A binder for this DUF1579 domain-containing protein faces a mixed chemical problem. The site combines strands bearing both nonpolar and charged side chains with loops rich in glycine and alanine, where the backbone lies exposed. Covering it means displacing water from greasy and polar groups alike.

Target sequence: MFKAVVATCTAALTLAAANPAFALCSSQGLELMKSLDGTWKGKGAVTPIGGSPERIACRISYSLAGGDKINQLITCAGAAWKIEAASRVTCTGNRVEGLFEEKVAHNTGAVTGSIDGNQLVFEADSPNFRGNFHVTFKATGSHIVSITQFDSAKGRQVPVASVQLTR

Starting minibinder, 64 residues: SEERERRRAERRRRRKERIAEKRRPLAEEAGSMSEDQVGFNKFLLYLSEIAEANDVDNEDLLLD

Predicted structure:
């Protein structure tokens, strides 16, 4: 029986120090990140697998750094829990890579994904959580964050959360 | 003042009781998941345990 493959993230961290000029975020990626800048509030629902939807509220702040990075602070709360997370993500071409730290449960993990039109699609992966995120931009100054997770009983991704954010 | 501190302590106690009560369905739903899955239900359950143990104020965002 093989242990899980140890992923070495060291190379990704060294790339985060790359020069600003040339492995640059695409124009669509820069525009998307600029559109996110600021503080957003929203409400939505979380649906535990096999459970009922529950209301949640979130506050998300984005700030640009270095022309190719975006910092994110997330606070969301449900009836029995709260999450506080921070991330720093670097855009190269249409790809995004970075790290996140969830502060309530002290989880750290990786973010990898891509920009596809008006969507940012990424996976967040840590020992205690793995999920696929879709950030979909709307023309009216709002965005939706949707989360799916693999449900092995159904053999497919299922929705577990959706939050609509406005500013 | 001591009265304000007592009111804050009572709110913390009520919040802990509410969190514990709401955690029960999360625990029931998480109990069927395999160890290999980093499951959303188990994550929520863990966050709820931490919220109760560390007196995390989950109400400030929900009430705003």
């Amino acid at each position: 029986m093989f242990k899980a493959v140890v992923a070495t993230c060291t190379a990704a961290l060294t790339l985060a120090a790359a020069n600003p000029a040339f492995a640059l975020c695409s124009s669509q990626g820069l525009e998307l990140m600029k559109s996110l800048d600021g503080t957003w509030k929203g409400k939505g629902a979380v649906t535990p697998i096999g459970g009922s939807p529950e209301r949640i509220a979130c506050r998300i702040s984005y700030s640009l750094a270095g022309g190719d990075k975006i910092n994110q602070l997330i606070t969301c709360a449900g009836a029995a829990w709260k999450i506080e997370a921070a991330s720093r993500v670097t855009c190269t071409g249409n790809r995004v890579e970075g790290l996140f730290e969830e502060k309530v449960a002290h989880n750290t993990g990786a973010v990898t994904g891509s920009i596809d039109g008006n969507q940012l699609v990424f996976e967040a992966d840590s020992p205690n959580f793995r999920g696929n995120f879709h950030v979909t931009f709307k023309a009216t100054g709002s965005h939706i964050v949707s989360i799916t997770q693999f449900d092995s009983a159904k053999g497919r991704q299922v929705p577990v959360a959706s939050v609509q954010l406005t500013r | 003042s001591e009265e304000r501190e007592r009111r804050r302590a009572e709110r913390r106690r009520r919040r802990k009781e509410r969190i514990a009560e709401k955690r029960r369905p999360l625990a029931e739903e998480a109990g069927s998941m395999s160890e290999d899955q980093v499951g959303f239900n188990k994550f929520l359950l863990y966050l709820s345990e931490i919220a109760e143990a560390n007196d995390v104020d989950n109400e400030d965002l929900l009430l705003d």

All structures and binding outcomes here are predictions, with no affinity measurements behind them. Each trial swaps binder residues in the working design, the best variant so far, and only improvements carry forward.

## Trial 1: N41F and L44W

With N41F and L44W, predicted affinity decreases. In the binder's second helix, N41 hydrogen-bonds to the backbone of target I49, while L44 rests against target W81. Phenylalanine cannot make that bond, and tryptophan may crowd its neighbours, so either swap could be responsible.

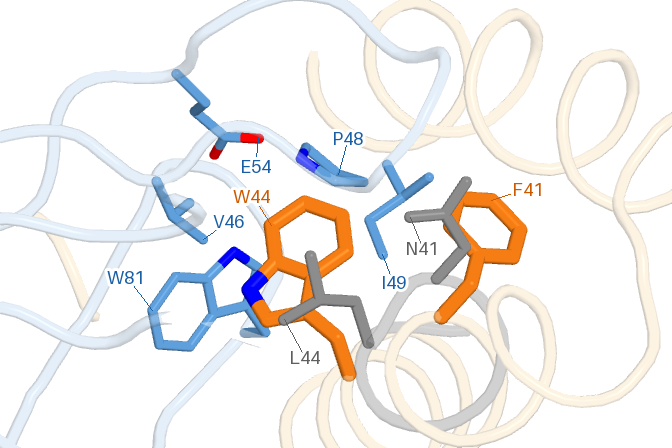
N41F and L44W near target P48, I49 and W81, with old side chains gray, new ones orange and target residues blue. Here and below, any dashes link polar atoms that lie close in one sampled model; the discussion ignores those that don't recur across predictions.

## Trial 2: A51W

A51W is predicted to destabilize the complex. A51, in helix 2, only grazes target A80 and W81, but that need not mean there is room for an indole ring.

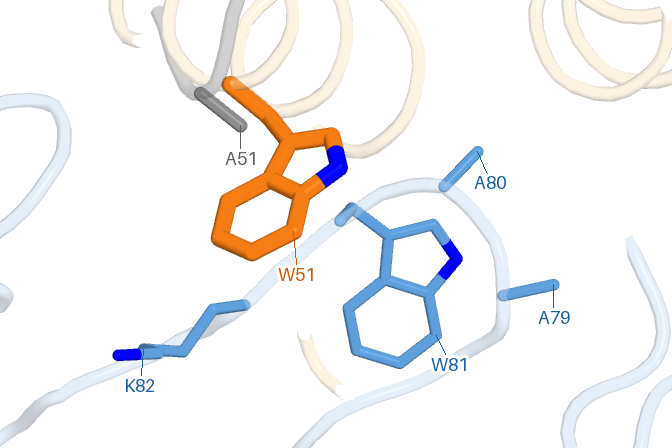
A51W beside target A79, A80, W81 and K82.

## Trial 3: N41Y

N41Y increases predicted affinity and enters the working design. Tyrosine keeps the contact with target P48, reaches target G51, and trades the backbone hydrogen bond at target I49 for one at S52. A ring with a polar tip plausibly suits this loop by offering both packing and hydrogen bonding. Elsewhere, binder E29 and M33 engage the same loop, while binder V38 loses contacts.

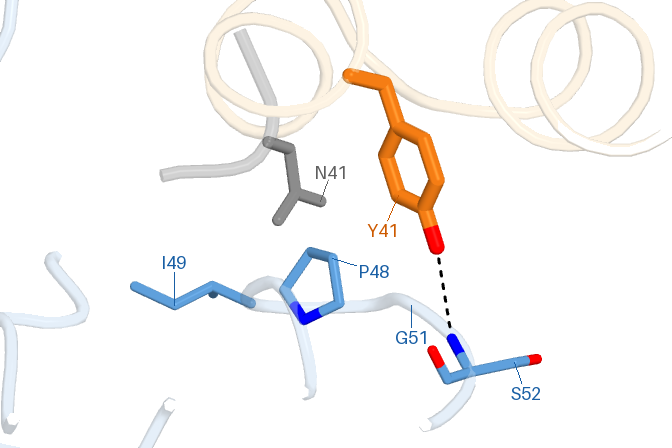
N41Y with target P48, I49, G51 and S52.

## Trial 4: Q37L and Y41I

The Q37L and Y41I variant is predicted to bind much more weakly. Q37, in helix 2, only brushes target I49 and G50. Isoleucine at 41 lacks the ring and hydroxyl that tyrosine presents to that loop, a likely cost, although the two effects are not separated.

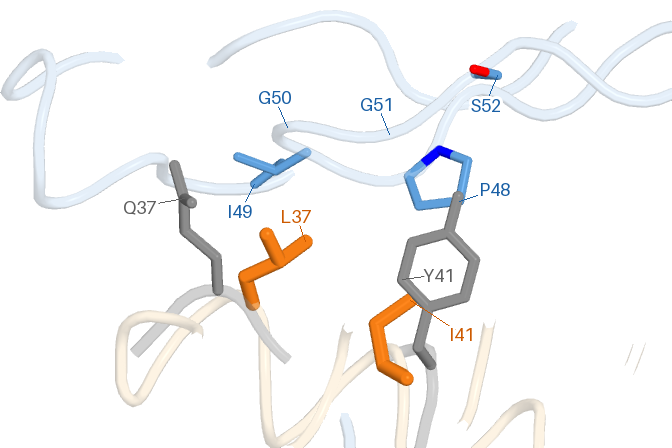
Q37L and Y41I along the target loop from P48 to S52.

## Trial 5: L61P and L62A

Pairing L61P with L62A sharply reduces predicted binding. These helix 3 leucines cover a patch including target I56, A57, T75 and A77. Alanine offers less nonpolar surface, and proline may also distort the helix.

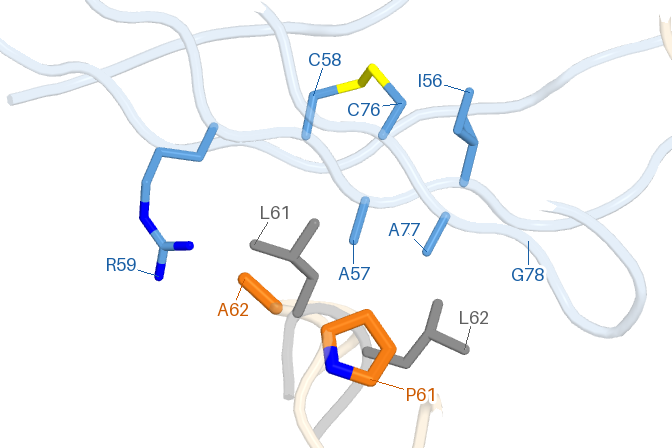
L61P and L62A near target I56, A57, R59 and A77.

## Trial 6: F40Y and N58M

After F40Y and N58M, predicted affinity decreases greatly. F40, in helix 2, lies against target V46 and P48, where an added hydroxyl may be hard to bury. N58, in a binder loop, hydrogen-bonds to the backbone of target G78 and A79, a role that methionine's side chain cannot fill.

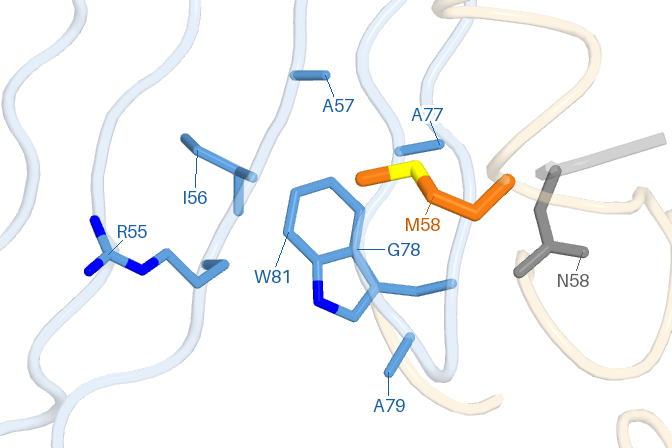
N58M with target A77, G78, A79 and W81.

## Trial 7: E29T

E29T reduces predicted binding. From helix 1, glutamate hydrogen-bonds to both the side chain and backbone of target S52. Threonine merely skims target G50 and G51, apparently too short to keep those bonds. Binder F40 gains contacts with target F129 and V160, but these do not appear to compensate.

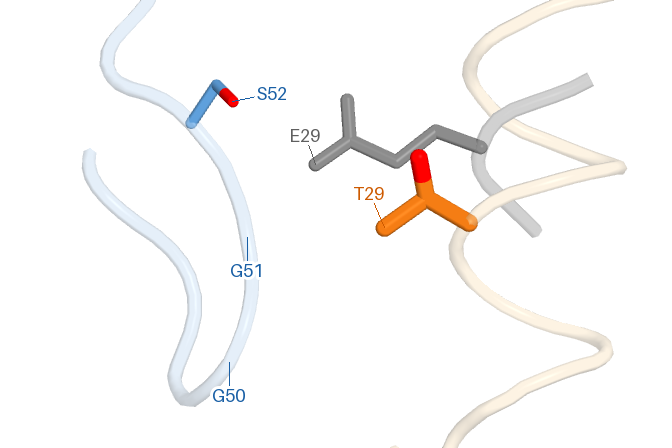
E29T beside target G50, G51 and S52.

## Trial 8: D57S and D60S

Together, D57S and D60S are predicted to destabilize the complex severely. Both aspartates hold target K82: D57 through its loop backbone, and D60 through a salt bridge from helix 3. Serine could keep a backbone bond but has no charge, so lost electrostatic attraction is a reasonable explanation.

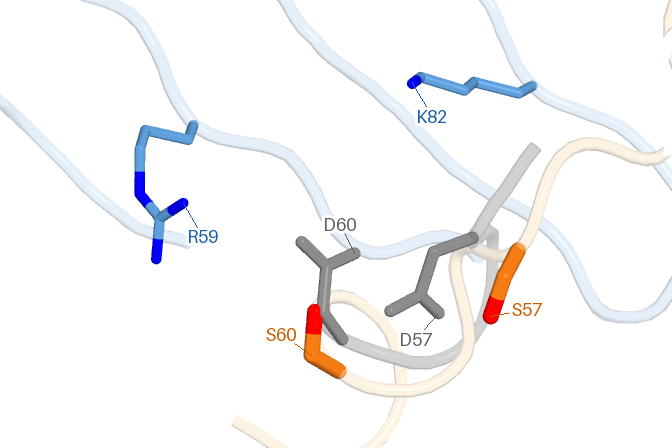
D57S and D60S with target R59 and K82.

## Trial 9: I19V and F43W

Combining I19V with F43W greatly decreases predicted affinity. I19, in helix 1, has only marginal contact with target A80, whereas F43, in helix 2, sits against target I83 and A105. The larger ring may not fit there, though trimming I19 could also matter.

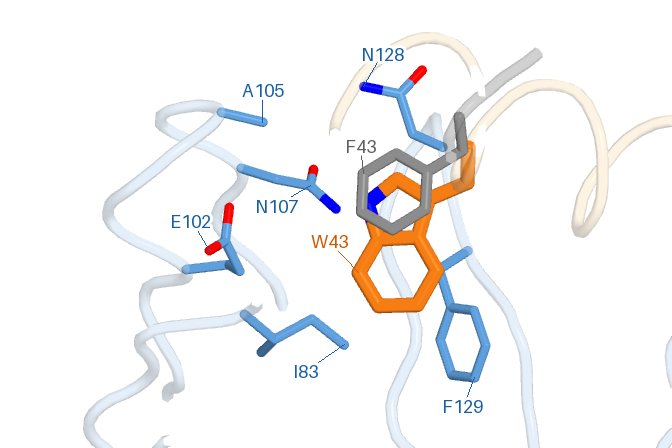
F43W among target I83, E102, A105 and F129.

## Trial 10: S48A

With S48A alone, the design is predicted to bind far more weakly. This helix 2 serine touches target A80 and hydrogen-bonds to its backbone. Alanine differs only by the missing hydroxyl, which suggests that this small polar contact helps position the helix.

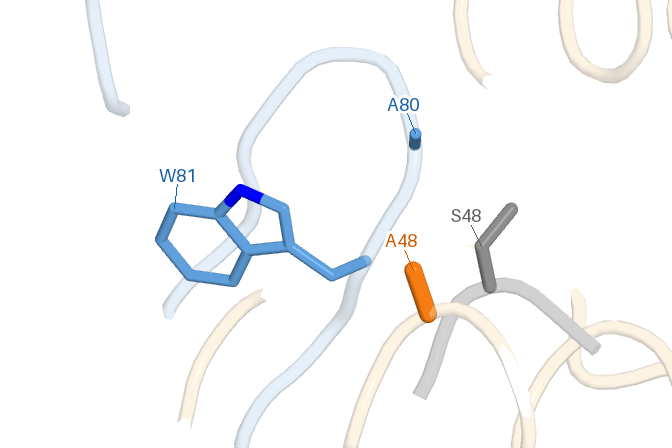
S48A next to target A80 and W81.

## Trial 11: I19A and L44Q

I19A and L44Q leave predicted binding much reduced. Glutamine puts a polar amide where leucine meets target W81, probably a poor exchange against an aromatic surface. Shortening binder I19 may add to the cost.

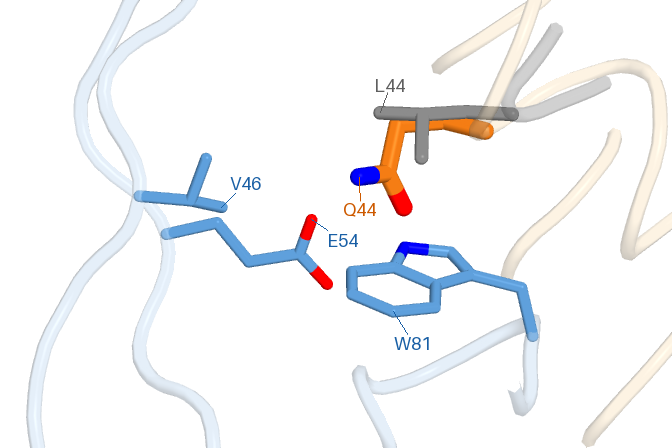
L44Q near target V46, E54 and W81, with the variant laid onto the earlier design's pose.

## Trial 12: P25I

P25I is predicted to stabilize the complex greatly, and it is kept. P25 has no persistent target contact, and isoleucine only brushes target G50 and G51, so direct packing explains little. The binder shifts, however: its R15 meets target A80, and its K22 and D36 form salt bridges with target E54 and R130, respectively. Replacing proline restores a backbone NH in helix 1 and may let the helix settle into a better position.

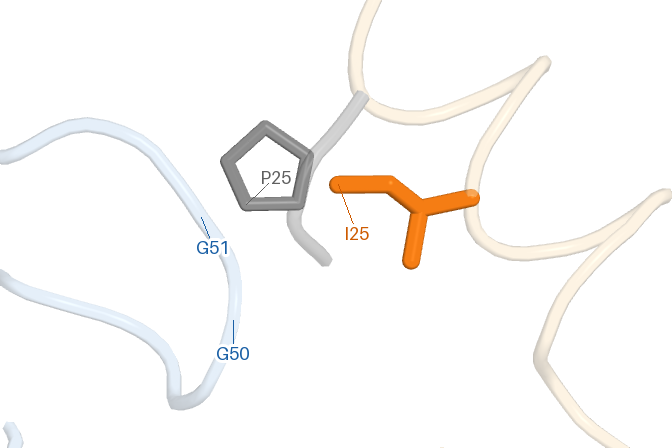
P25I near target G50 and G51, with the old binder laid onto the new pose.

## Trial 13: A27R and Q37E

With A27R and Q37E, predicted affinity decreases steeply. A27, in helix 1, makes no lasting target contact, but Q37 now lies against target I49 and hydrogen-bonds to the backbone of target F150. Glutamate adds a charge and removes the amide donor, which may spoil that arrangement. An effect of the arginine cannot be excluded.

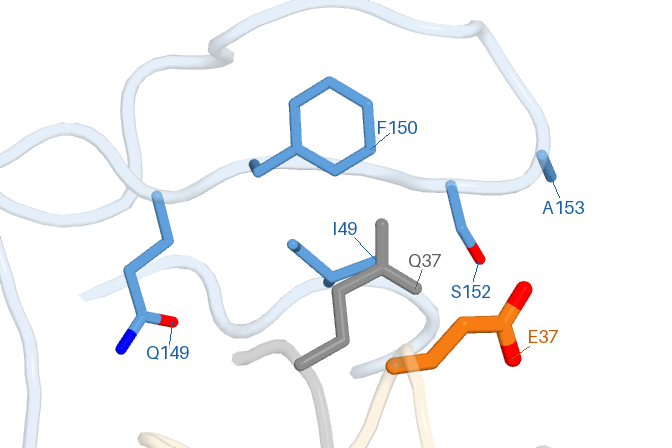
Q37E with target I49, Q149 and F150.

## Trial 14: R18F and Y46S

R18F and Y46S improve predicted binding, and both join the working design. In helix 1, F18 gives up arginine's hydrogen bonds to target S52 and P53, keeps contact with target E54 and A80, and adds target W81. In helix 2, S46 retains little of tyrosine's contact with target A105. The new aromatic packing could explain the gain, but neither swap is tested alone.

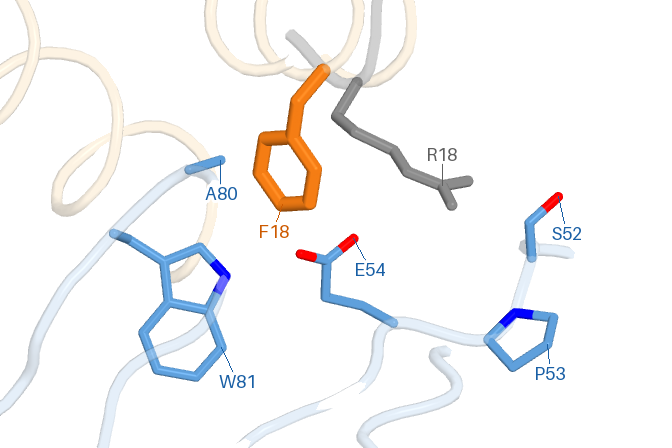
R18F among target S52, P53, E54, A80 and W81.

## Trial 15: R14I and L61I

The variant with R14I and L61I is predicted to bind more tightly and becomes the working design. In helix 1, I14 settles against target A79, which arginine scarcely reaches. I61 keeps contact with target T75 and A77 and exchanges target C76 for A57 and K82. Branched nonpolar side chains seem to suit these alanine-bearing surfaces, though each swap's share is unknown.

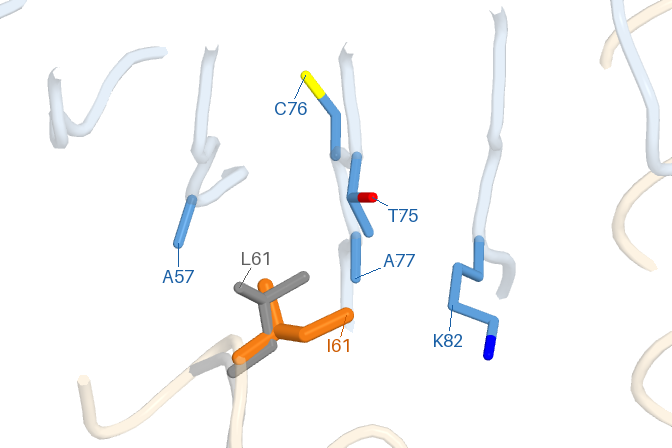
L61I with target A57, T75, C76, A77 and K82.

## Trial 16: L44F

L44F leaves predicted binding essentially unchanged, so leucine stays. Both side chains contact target V46 and W81, suggesting that either supplies enough nonpolar surface.

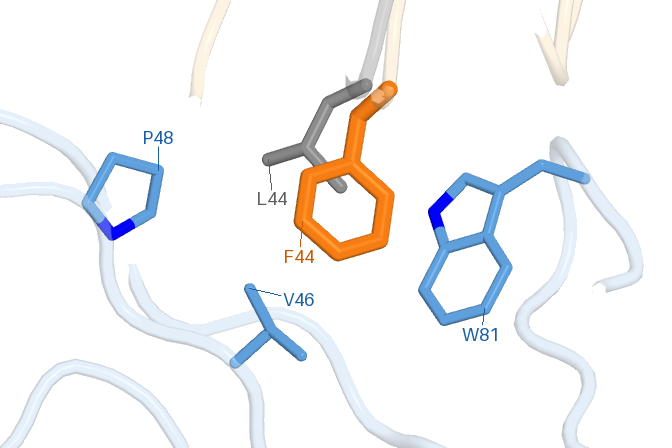
L44F beside target V46, P48 and W81.

## Trial 17: R15L and F40N

R15L and F40N are predicted to destabilize the complex strongly. F40 now nestles among target V46, P48, F129 and V160, a hydrophobic patch that small, polar asparagine would probably cover poorly. Changing R15, which meets target A80 from helix 1, may contribute too.

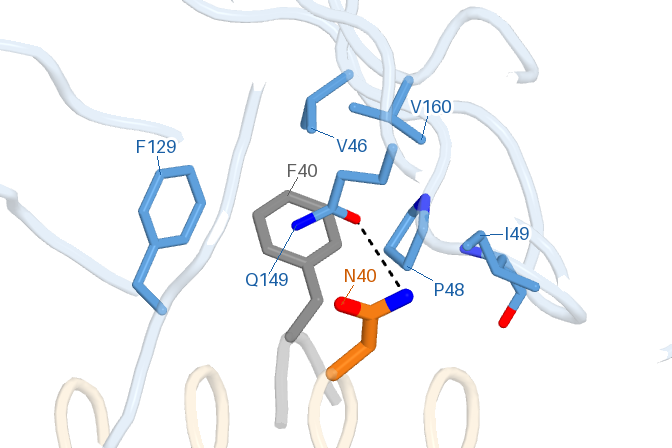
F40N among target V46, P48, F129 and V160.

## What the predictions favor

The best design overall comes from trial 15. It carries R14I, R18F, P25I, N41Y, Y46S and L61I, and is predicted to bind far more tightly than the start, with a confidently modelled interface.

Final sequence: SEERERRRAERRRIRKEFIAEKRRILAEEAGSMSEDQVGFYKFLLSLSEIAEANDVDNEDILLD

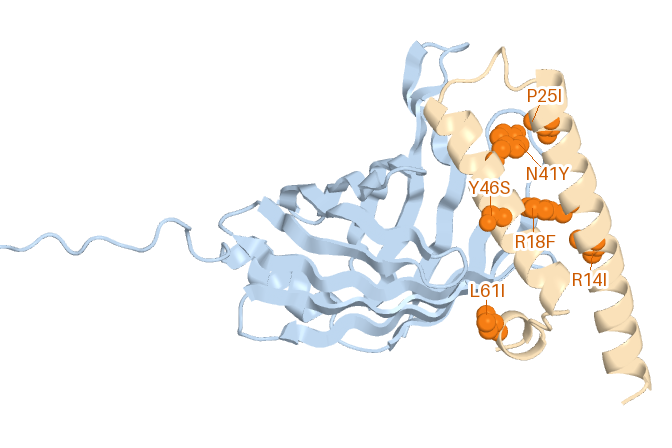
The final complex, with the target pale blue, the binder pale orange and side chains that differ from the start as orange spheres.

Apart from E29T, the variants with reduced predicted binding yield no reliable placement on the target, so their explanations are inferred from the contacts present before each swap.

The predictions favor a nonpolar face on helix 2: phenylalanine at 40 against target V46 and F129, phenylalanine at 43 against target I83, and leucine or phenylalanine at 44 against target W81. Binder L47 and I50 extend this face to target V104. On the flanks, the favored combinations place binder I14 and F18 over target A79 to W81, and binder I61 and L62 over target A77 and G78.

The target's loops also appear to want hydrogen-bonding partners, supplied by tyrosine at binder position 41, serine at 48 and asparagine at 58. Glutamate is preferred to threonine at 29. Acidic binder residues complement the basic parts of the site, with D36 meeting target R130, D64 meeting target K41 and R59, and, in earlier models, D60 meeting target K82.

The predictions disfavor proline at binder position 25, tryptophan at 51 and loss of the hydroxyl at 48. With less certainty, because the swaps come in pairs, they also argue against polar groups at 40 or 44, tryptophan at 43 or 44, proline at 61, replacing glutamine at 37, and removing the charges at 57 and 60.